Researcher: The target is a DUF493 domain-containing protein from an Anaerolineaceae bacterium. Its site spans strands, a helical face and nearby loops, and the binder is a nanobody, numbered sequentially rather than by an antibody scheme.

Target sequence: MDEQSQPQLEFPLLFPLRIIGEEAEDFEEFVLEIVRRHVPDLLSENVVSRLSREQRYRSISVEFIAQNRAQVDNLCQELSQHKRIKMLL

Starting binder: EVQLVESGGGLVQAGGSLRLSCAASGRTFSTAIFGWFRQAPGKERTFVARIYPGFFPPYYADSVKGRFTISRDNAKNTVYLQMNSLKPEDTAIYYCAATVLLDDGDLEEYWGQGTQVTVSS

Modelled complex:
Amino acid sequence: MDEQSQPQLEFPLLFPLRIIGEEAEDFEEFVLEIVRRHVPDLLSENVVSRLSREQRYRSISVEFIAQNRAQVDNLCQELSQHKRIKMLL
Amino acid sequence: EVQLVESGGGLVQAGGSLRLSCAASGRTFSTAIFGWFRQAPGKERTFVARIYPGFFPPYYADSVKGRFTISRDNAKNTVYLQMNSLKPEDTAIYYCAATVLLDDGDLEEYWGQGTQVTVSS
Repeated sequence: MDEQSQPQLEFPLLFPLRIIGEEAEDFEEFVLEIVRRHVPDLLSENVVSRLSREQRYRSISVEFIAQNRAQVDNLCQELSQHKRIKMLL
Repeated sequence: EVQLVESGGGLVQAGGSLRLSCAASGRTFSTAIFGWFRQAPGKERTFVARIYPGFFPPYYADSVKGRFTISRDNAKNTVYLQMNSLKPEDTAIYYCAATVLLDDGDLEEYWGQGTQVTVSS
């Protein structure tokens, strides 16, 4: 396997994404504004928000039907440019 | 705990290539986010590239996009930065960093000691 290869995914597929950053009052709204630009039909029941045990970090979990690789890549790139976002899983 | 050791730096002429390596030890490598950062003399450390576990594509600073490639080899616990078409402005100490998600939802960051890259005109 080429060590630079990306996994091959068949679209459309249900794509789980977990977005983690430092806890702030507006963090969830900040994250979801970005996500909805790429997933305008994101349902509220597909969003789960949780604090870390020490309450320093907030995790926003979303699930959506990803239509193609470009949608996932573009969302990840937009999220990755923000210093407030510490981890994507 | 994760320990990171960079290697592969050196002197290279503009237009040349180098491959940096970051050997990781400690925790499971496959679940960490790794990144490369650089610090030019008298300047702040700046982001270069990041690689996520799993499906997500790598992310690059605009200044290196198309010239640098970050990759990981989970079998060797090593992260690489392939640097092509090097320019004098790429001269810096290059640092490897890892971010690990703990069971309680907290994050830990780890940094290597750095490796010098010098690009002569």

How should I read the outcomes?

Modeller: The structures and effects on binding are a prediction model's presumably reasonable guesses, and none is measured. Each variant is compared with the template, the best design so far.

Researcher: In CDR3, binder D104 lies against target R53, with a salt bridge and a hydrogen bond between their backbones. What does D104S do?

Modeller: It is predicted to improve binding and joins the template. Serine loses the salt bridge but keeps the other contacts, while binder D106 gains contact with target S52 and a hydrogen bond to the target's E54 backbone. The smaller side chain may let the loop settle better.

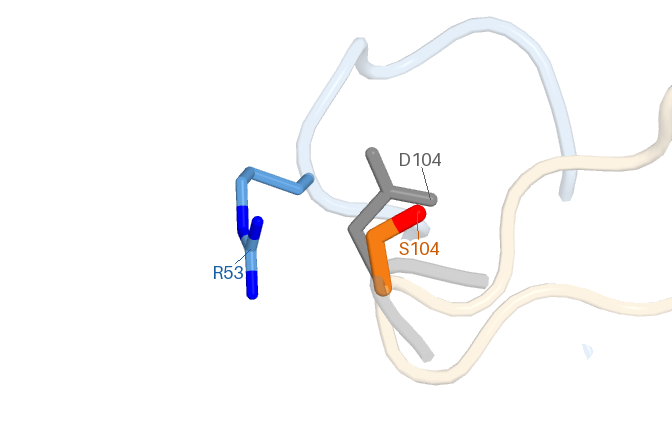
D104S beside target R53, with the old side chain gray, the new one orange and target residues blue. Each close-up shows one of several predicted models, with close polar atoms joined by dashes; some don't hold up in repeat predictions, and the text doesn't count them.

Researcher: In CDR2, Y52 hydrogen-bonds to target S80 and touches L88, while binder F56 nestles among target F15, L17, C76, L88 and L89. What about Y52W with F56Y?

Modeller: Predicted affinity falls, so the template stays. Tryptophan spreads over target S80 and I85 through L88 without the S80 hydrogen bond. Tyrosine bonds to the target's L89 backbone but leaves F15 and L88, and binder R50 loses its bond to target S80. Added bulk may disturb these polar contacts, though neither edit is isolated.

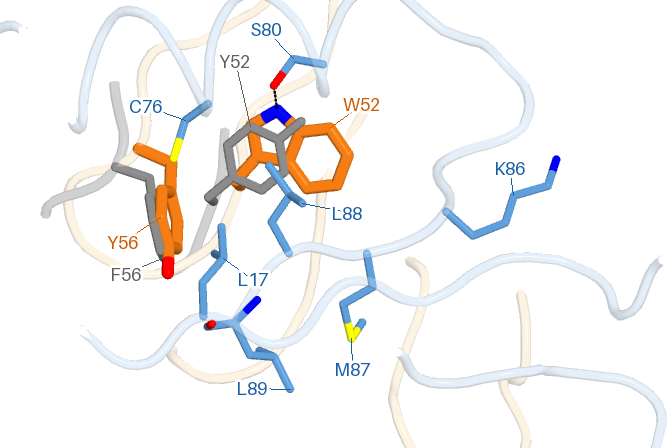
Y52W and F56Y with target L17, C76, S80 and K86 through L89.

Researcher: CDR2's F55 rests against target P7, L9, F15, R69 and V72. How does F55Q fare?

Modeller: Predicted binding is about the same, and the edit is not kept. Glutamine gives up that packing and makes only a backbone hydrogen bond to target R69, suggesting that the ring's contacts are dispensable.

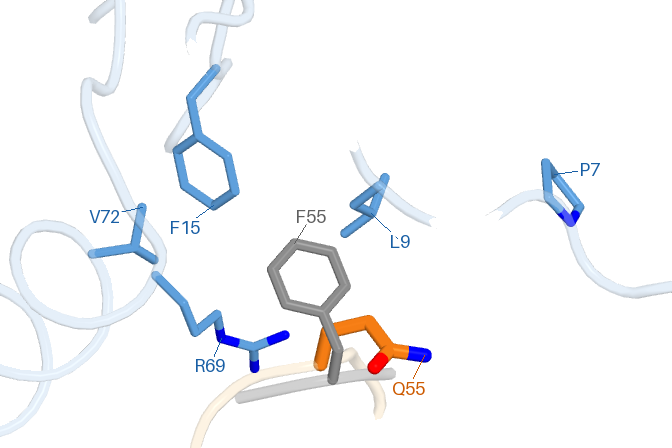
F55Q with target P7, L9, F15, R69 and V72.

Researcher: L107, in CDR3, sits among target I20, Y57, K86 and M87. What happens with L107W?

Modeller: The predicted effect is strongly negative, and leucine stays. No reliable binding arrangement emerges, so new contacts cannot be read. The indole is probably too large for a space that suits leucine.

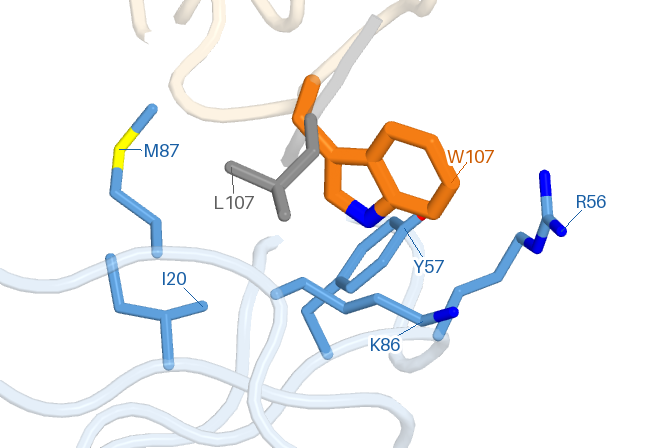
L107W laid onto the earlier design's pose, with target I20, R56, Y57, K86 and M87.

Researcher: CDR2's P57 grazes target R69 and D73. CDR3's D106 hydrogen-bonds to target S52 and the E54 backbone, touching target Y57 and lying near E54's like charge. And P57D with D106Q?

Modeller: Predicted affinity falls sharply, and neither is kept. The binder can no longer be placed with confidence. Losing proline's rigidity or aspartate's hydrogen-bond geometry could be responsible.

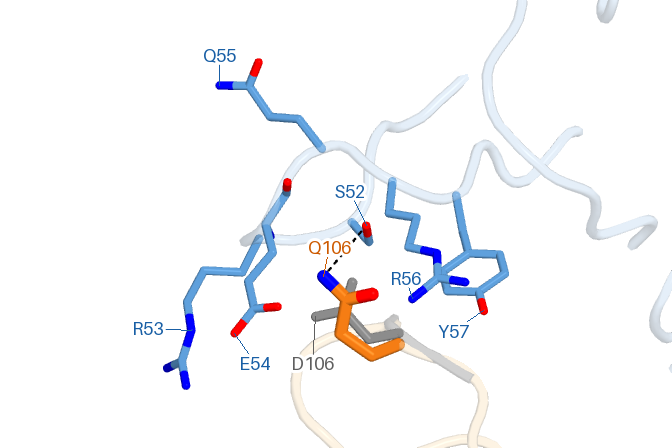
D106Q with target S52 through Y57.

Researcher: Binder Y59, in CDR2, covers target Q77, S80 and Q81 on the helical face. What does Y59S give?

Modeller: It is predicted to impair binding, so tyrosine remains. Serine only brushes target S80, and the binder loses Y52's bond to that residue and F55's contact with target R69. The broad ring plausibly steadies CDR2 against the helix.

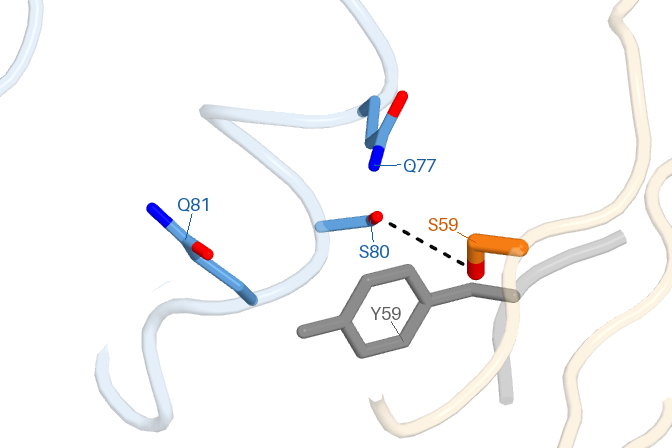
Y59S with target Q77, S80 and Q81.

Researcher: L102 in CDR3 has no lasting contact with the target. What about L102T?

Modeller: The predicted effect is negative, and the edit is dropped. Threonine makes no lasting contact either, so the interface contacts don't explain this.

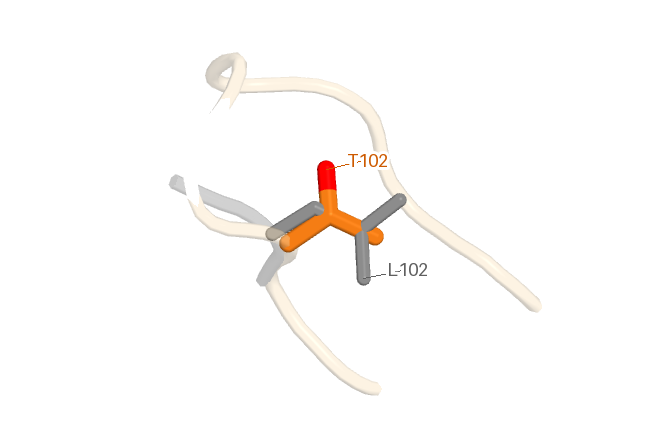
L102T, with no target residue close enough to draw.

Researcher: Binder D106 bonds to target S52 and the E54 backbone, beside target Y57. How does D106L do?

Modeller: It is predicted to impair binding severely, so aspartate stays. There is no dependable pose to inspect. Leucine is similar in size but its side chain cannot hydrogen-bond, which suggests that this target loop needs a polar partner.

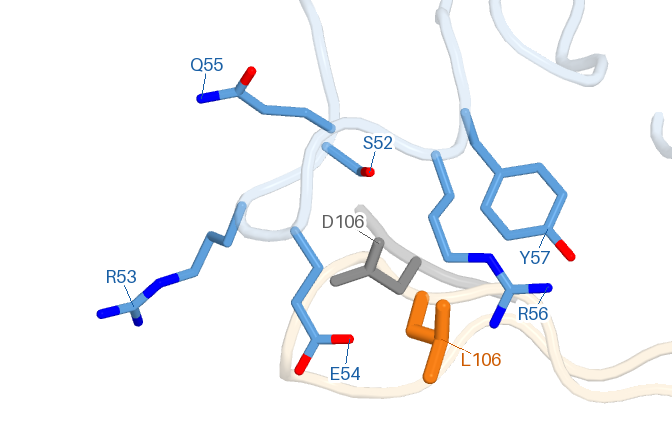
D106L with target S52 through Y57.

Researcher: What if Y59L replaces the binder's ring over target Q77, S80 and Q81?

Modeller: Predicted affinity falls, leaving the template unchanged. Leucine reaches only target S80. The binder also loses R50's bond to that residue, F55's contact with target R69 and D106's packing against target S52. Hydrophobicity alone seems no substitute for a long, flat ring.

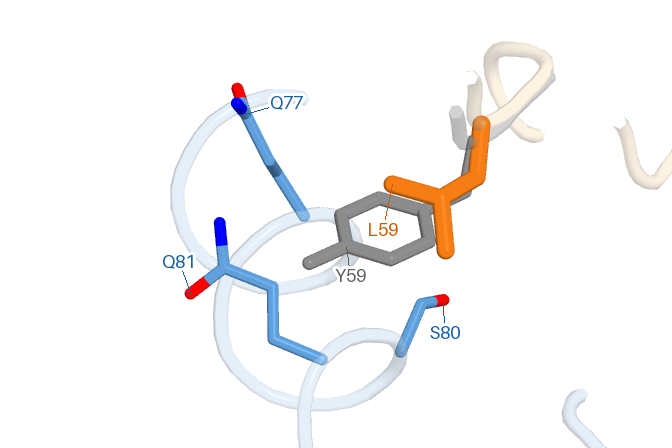
Y59L with target Q77, S80 and Q81.

Researcher: CDR2's R50 hydrogen-bonds to the target's S80 backbone, and CDR3's L101 touches target I20 and M87. What comes of R50H with L101F?

Modeller: The predicted effect is large and negative, and both are discarded. Histidine has no stable target contact. Phenylalanine keeps leucine's partners and adds target L89, but binder L107 loses target M87. Histidine may be too short, or phenylalanine may crowd its neighbour.

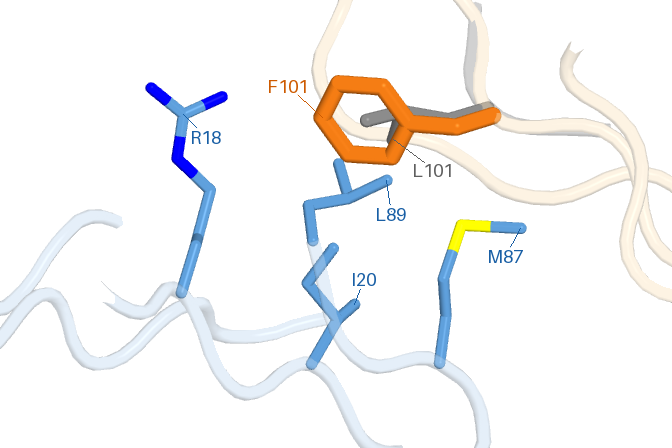
L101F with target R18, I20, M87 and L89.

Researcher: Binder F55 meets target P7, L9, F15, R69 and V72, and CDR3's T99 leans on target M87. And F55W with T99A?

Modeller: Predicted affinity falls steeply, so the template holds. Tryptophan loses target P7 but retains the rest, and alanine hardly reaches M87. Either the larger ring or the lost support for the methionine could matter.

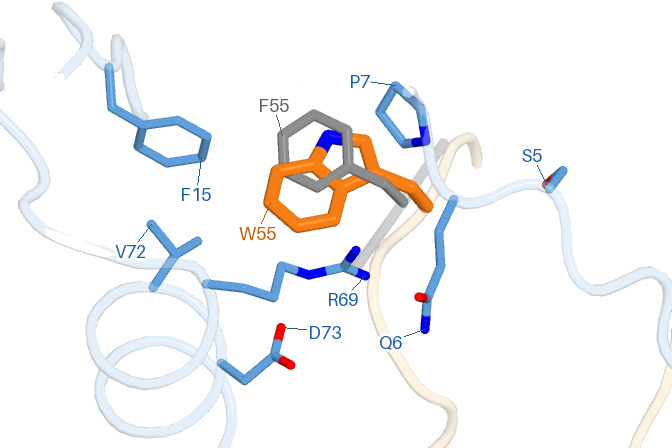
F55W with target P7, F15, R69, V72 and D73.

Researcher: I33, in CDR1, also touches target M87. What does I33A do?

Modeller: Predicted affinity rises, and A33 joins S104 in the template. Alanine still touches target M87, which binder Y52 and P53 now reach too, while binder F55 leaves target L9, F15 and its packing against R69. Trimming the side chain probably lets CDR2 close around the methionine.

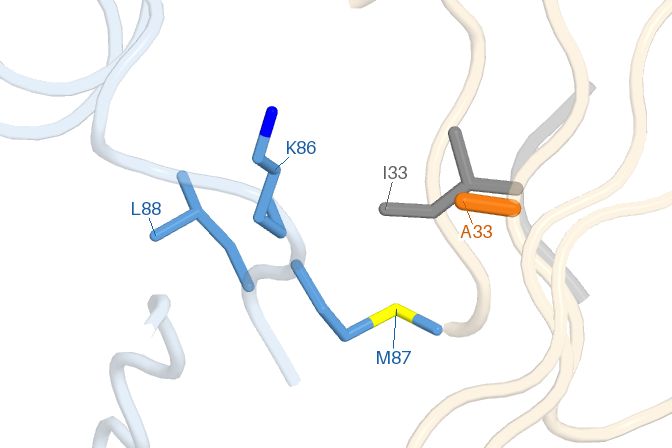
I33A with target K86, M87 and L88.

Researcher: Binder S104 lies against target R53, backbone bonded to backbone. What does the reversal S104D do in this template?

Modeller: It is predicted to impair binding, so serine stays. The salt bridge to target R53 returns, and binder D106 gains one to target R56 but loses its bond to the E54 backbone. Both comparisons suggest that the loop's fit matters more than these charge pairs, which must compete with water.

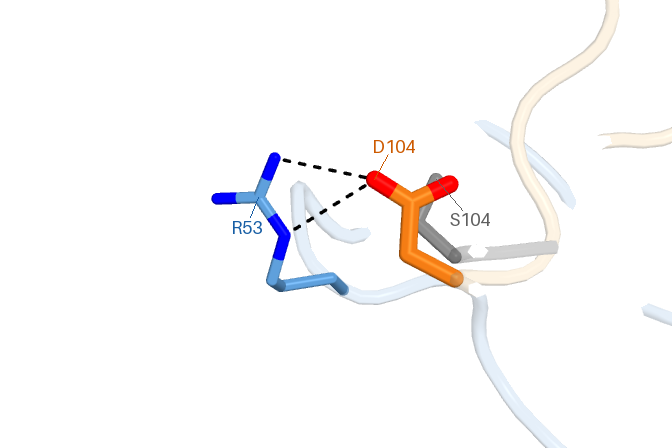
S104D with target R53.

Researcher: Binder F55 now touches target P7 and makes a backbone hydrogen bond to R69, while binder P57 contacts target D73 and C76. What about F55H with P57R?

Modeller: The predicted effect is positive, and both enter the template. Histidine preserves phenylalanine's contacts. Arginine lies against target D73 and makes a backbone hydrogen bond to Q77. That bond and a positive charge near the acidic D73 may help, though this variant alone cannot apportion the credit.

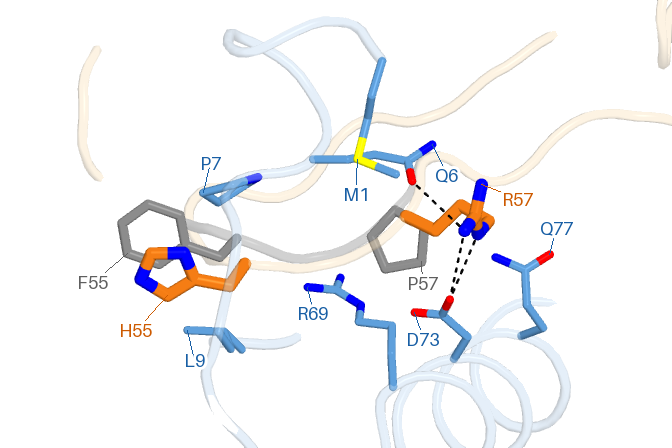
F55H and P57R with target P7, L9, R69, D73 and Q77.

Researcher: Binder H55 meets target P7 and R69, and binder F56 sits among target F15, L17, C76, L88 and L89. How do H55F and F56L fare together?

Modeller: Predicted affinity hardly moves, and neither is adopted. Phenylalanine adds target L9, while leucine loses L17 and L89. Binder R50 loses its bond to target S80, binder Y52 and P53 leave target M87, and binder R57 nears the like-charged target R69. The contacts don't explain why this costs so little.

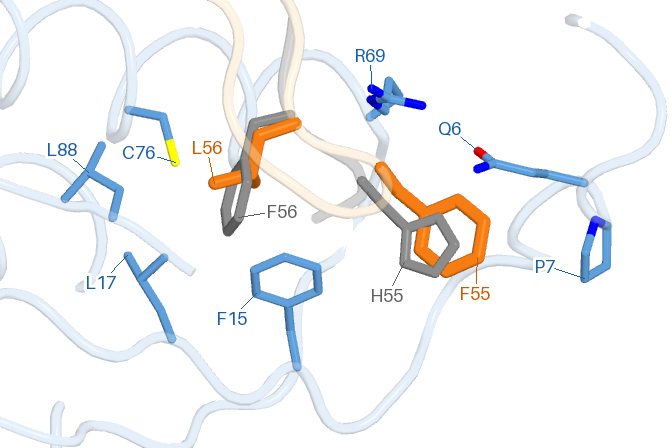
H55F and F56L with target P7, F15, L17, R69, C76 and L88.

Researcher: With binder F56 in that hydrophobic patch and T99 against target M87, what about F56L with T99L?

Modeller: The predicted effect is neutral, so the template stands. Binder L56 keeps the patch except target L89, binder L99 adds target K86, and binder Y52 loses its packing against target S80. Both edits may be tolerated, or their effects may cancel.

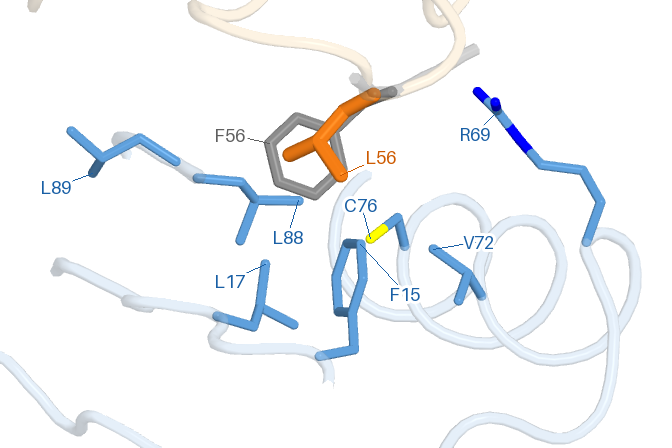
F56L with target F15, L17, C76, L88 and L89.

Researcher: And H55F alone, where histidine touches target P7 and has the backbone bond to R69?

Modeller: Predicted binding is essentially unchanged, and histidine stays. Phenylalanine makes the same contacts, although binder R50 loses its bond to target S80. This points to P57R as the source of the earlier paired gain.

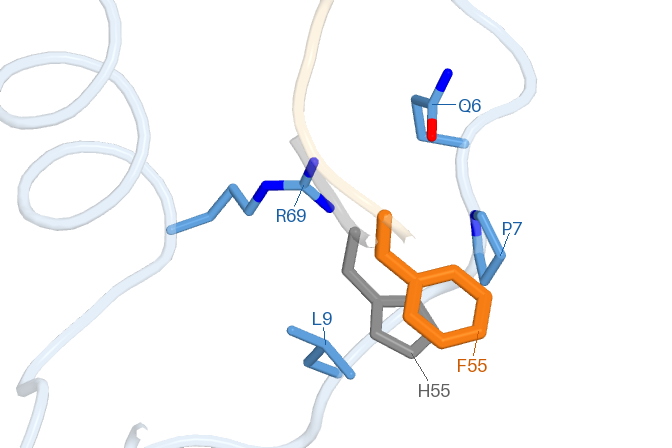
H55F with target Q6, P7, L9 and R69.

Researcher: Binder F56 fills the patch around target C76, and binder Y59 covers target Q77, S80 and Q81. What follows from F56S with Y59F?

Modeller: Predicted affinity holds about level, and neither is carried forward. Phenylalanine keeps tyrosine's partners, suggesting that the ring matters more than the hydroxyl. Serine touches only target C76, and binder R57 loses its bond to target Q77 and approaches R69's like charge. The contacts leave this tolerance unexplained.

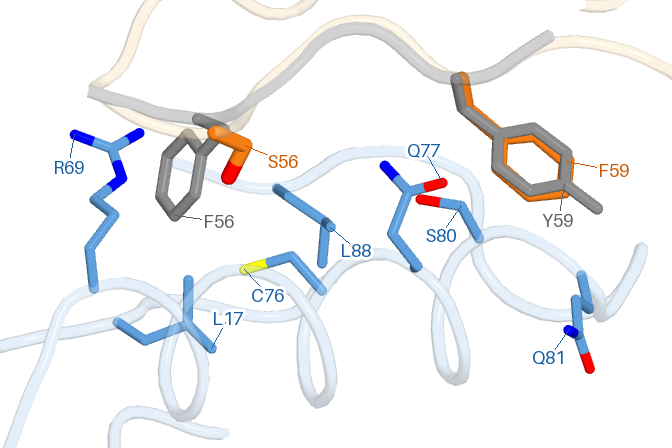
F56S and Y59F with target L17, C76, Q77, S80, Q81 and L88.

Researcher: CDR2's P53 rests on target M87 and L89, and binder R57 meets target D73 and Q77. What about P53A with R57P?

Modeller: The pair is predicted to impair binding and is set aside. Alanine loses steady contact, while proline touches target C76 and Q77 and makes a backbone bond to S80. Binder R50, Y52 and H55 all lose their hydrogen bonds to the target. Relocating a proline probably reshapes CDR2, though the edits' shares are unclear.

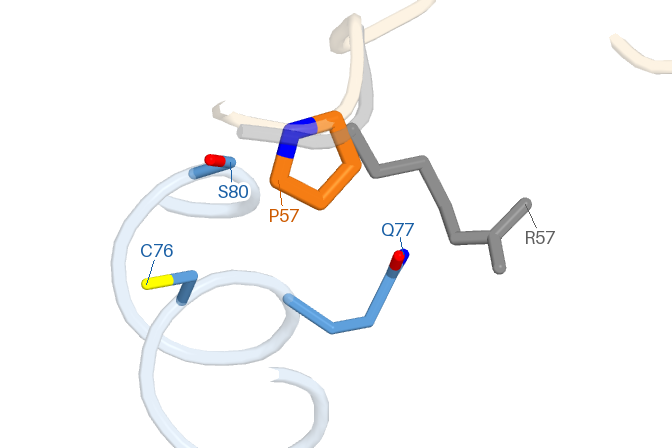
R57P with target C76, Q77 and S80, the old binder laid onto the new pose.

Researcher: Which design comes out best overall?

Modeller: The one carrying I33A, F55H, P57R and D104S. Its predicted binding is far better than the starting design's, and its interface is modelled with confidence.

Final binder: EVQLVESGGGLVQAGGSLRLSCAASGRTFSTAAFGWFRQAPGKERTFVARIYPGHFRPYYADSVKGRFTISRDNAKNTVYLQMNSLKPEDTAIYYCAATVLLDSGDLEEYWGQGTQVTVSS

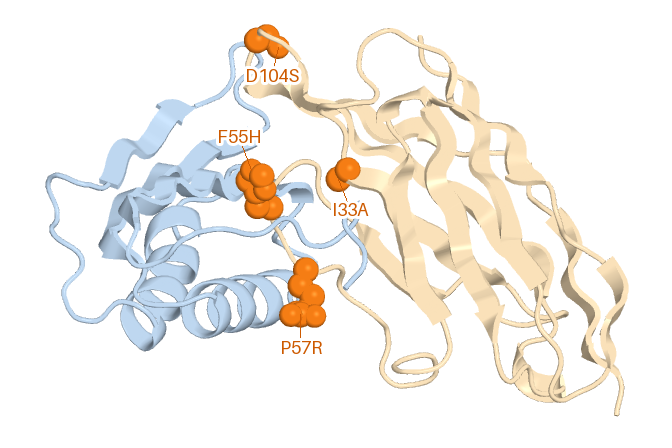
The whole final complex, with the target pale blue, the binder pale orange and side chains that differ from the start as orange spheres.

Researcher: So what does this target want from a binder?

Modeller: The predictions favor a close, uncrowded fit around target M87 and I20, with a small residue at binder position 33, leucine at 107, and binder Y52, P53, T99 and L101 alongside. Against the helix, they favor an aromatic ring at binder 59 and arginine at 57, with binder R50 and Y52 bonding to target S80, though those two change only in paired edits. At the target loop, they favor serine at binder 104 and a hydrogen-bonding aspartate at 106.

Binder positions 55 and 56 look more forgiving than their contacts suggest, although the paired edits that enlarge them lower predicted affinity. In the binder, the predictions argue against tryptophan at 107, leucine at 106, losing the ring at 59, threonine at 102, and restoring aspartate at 104 just to gain a salt bridge.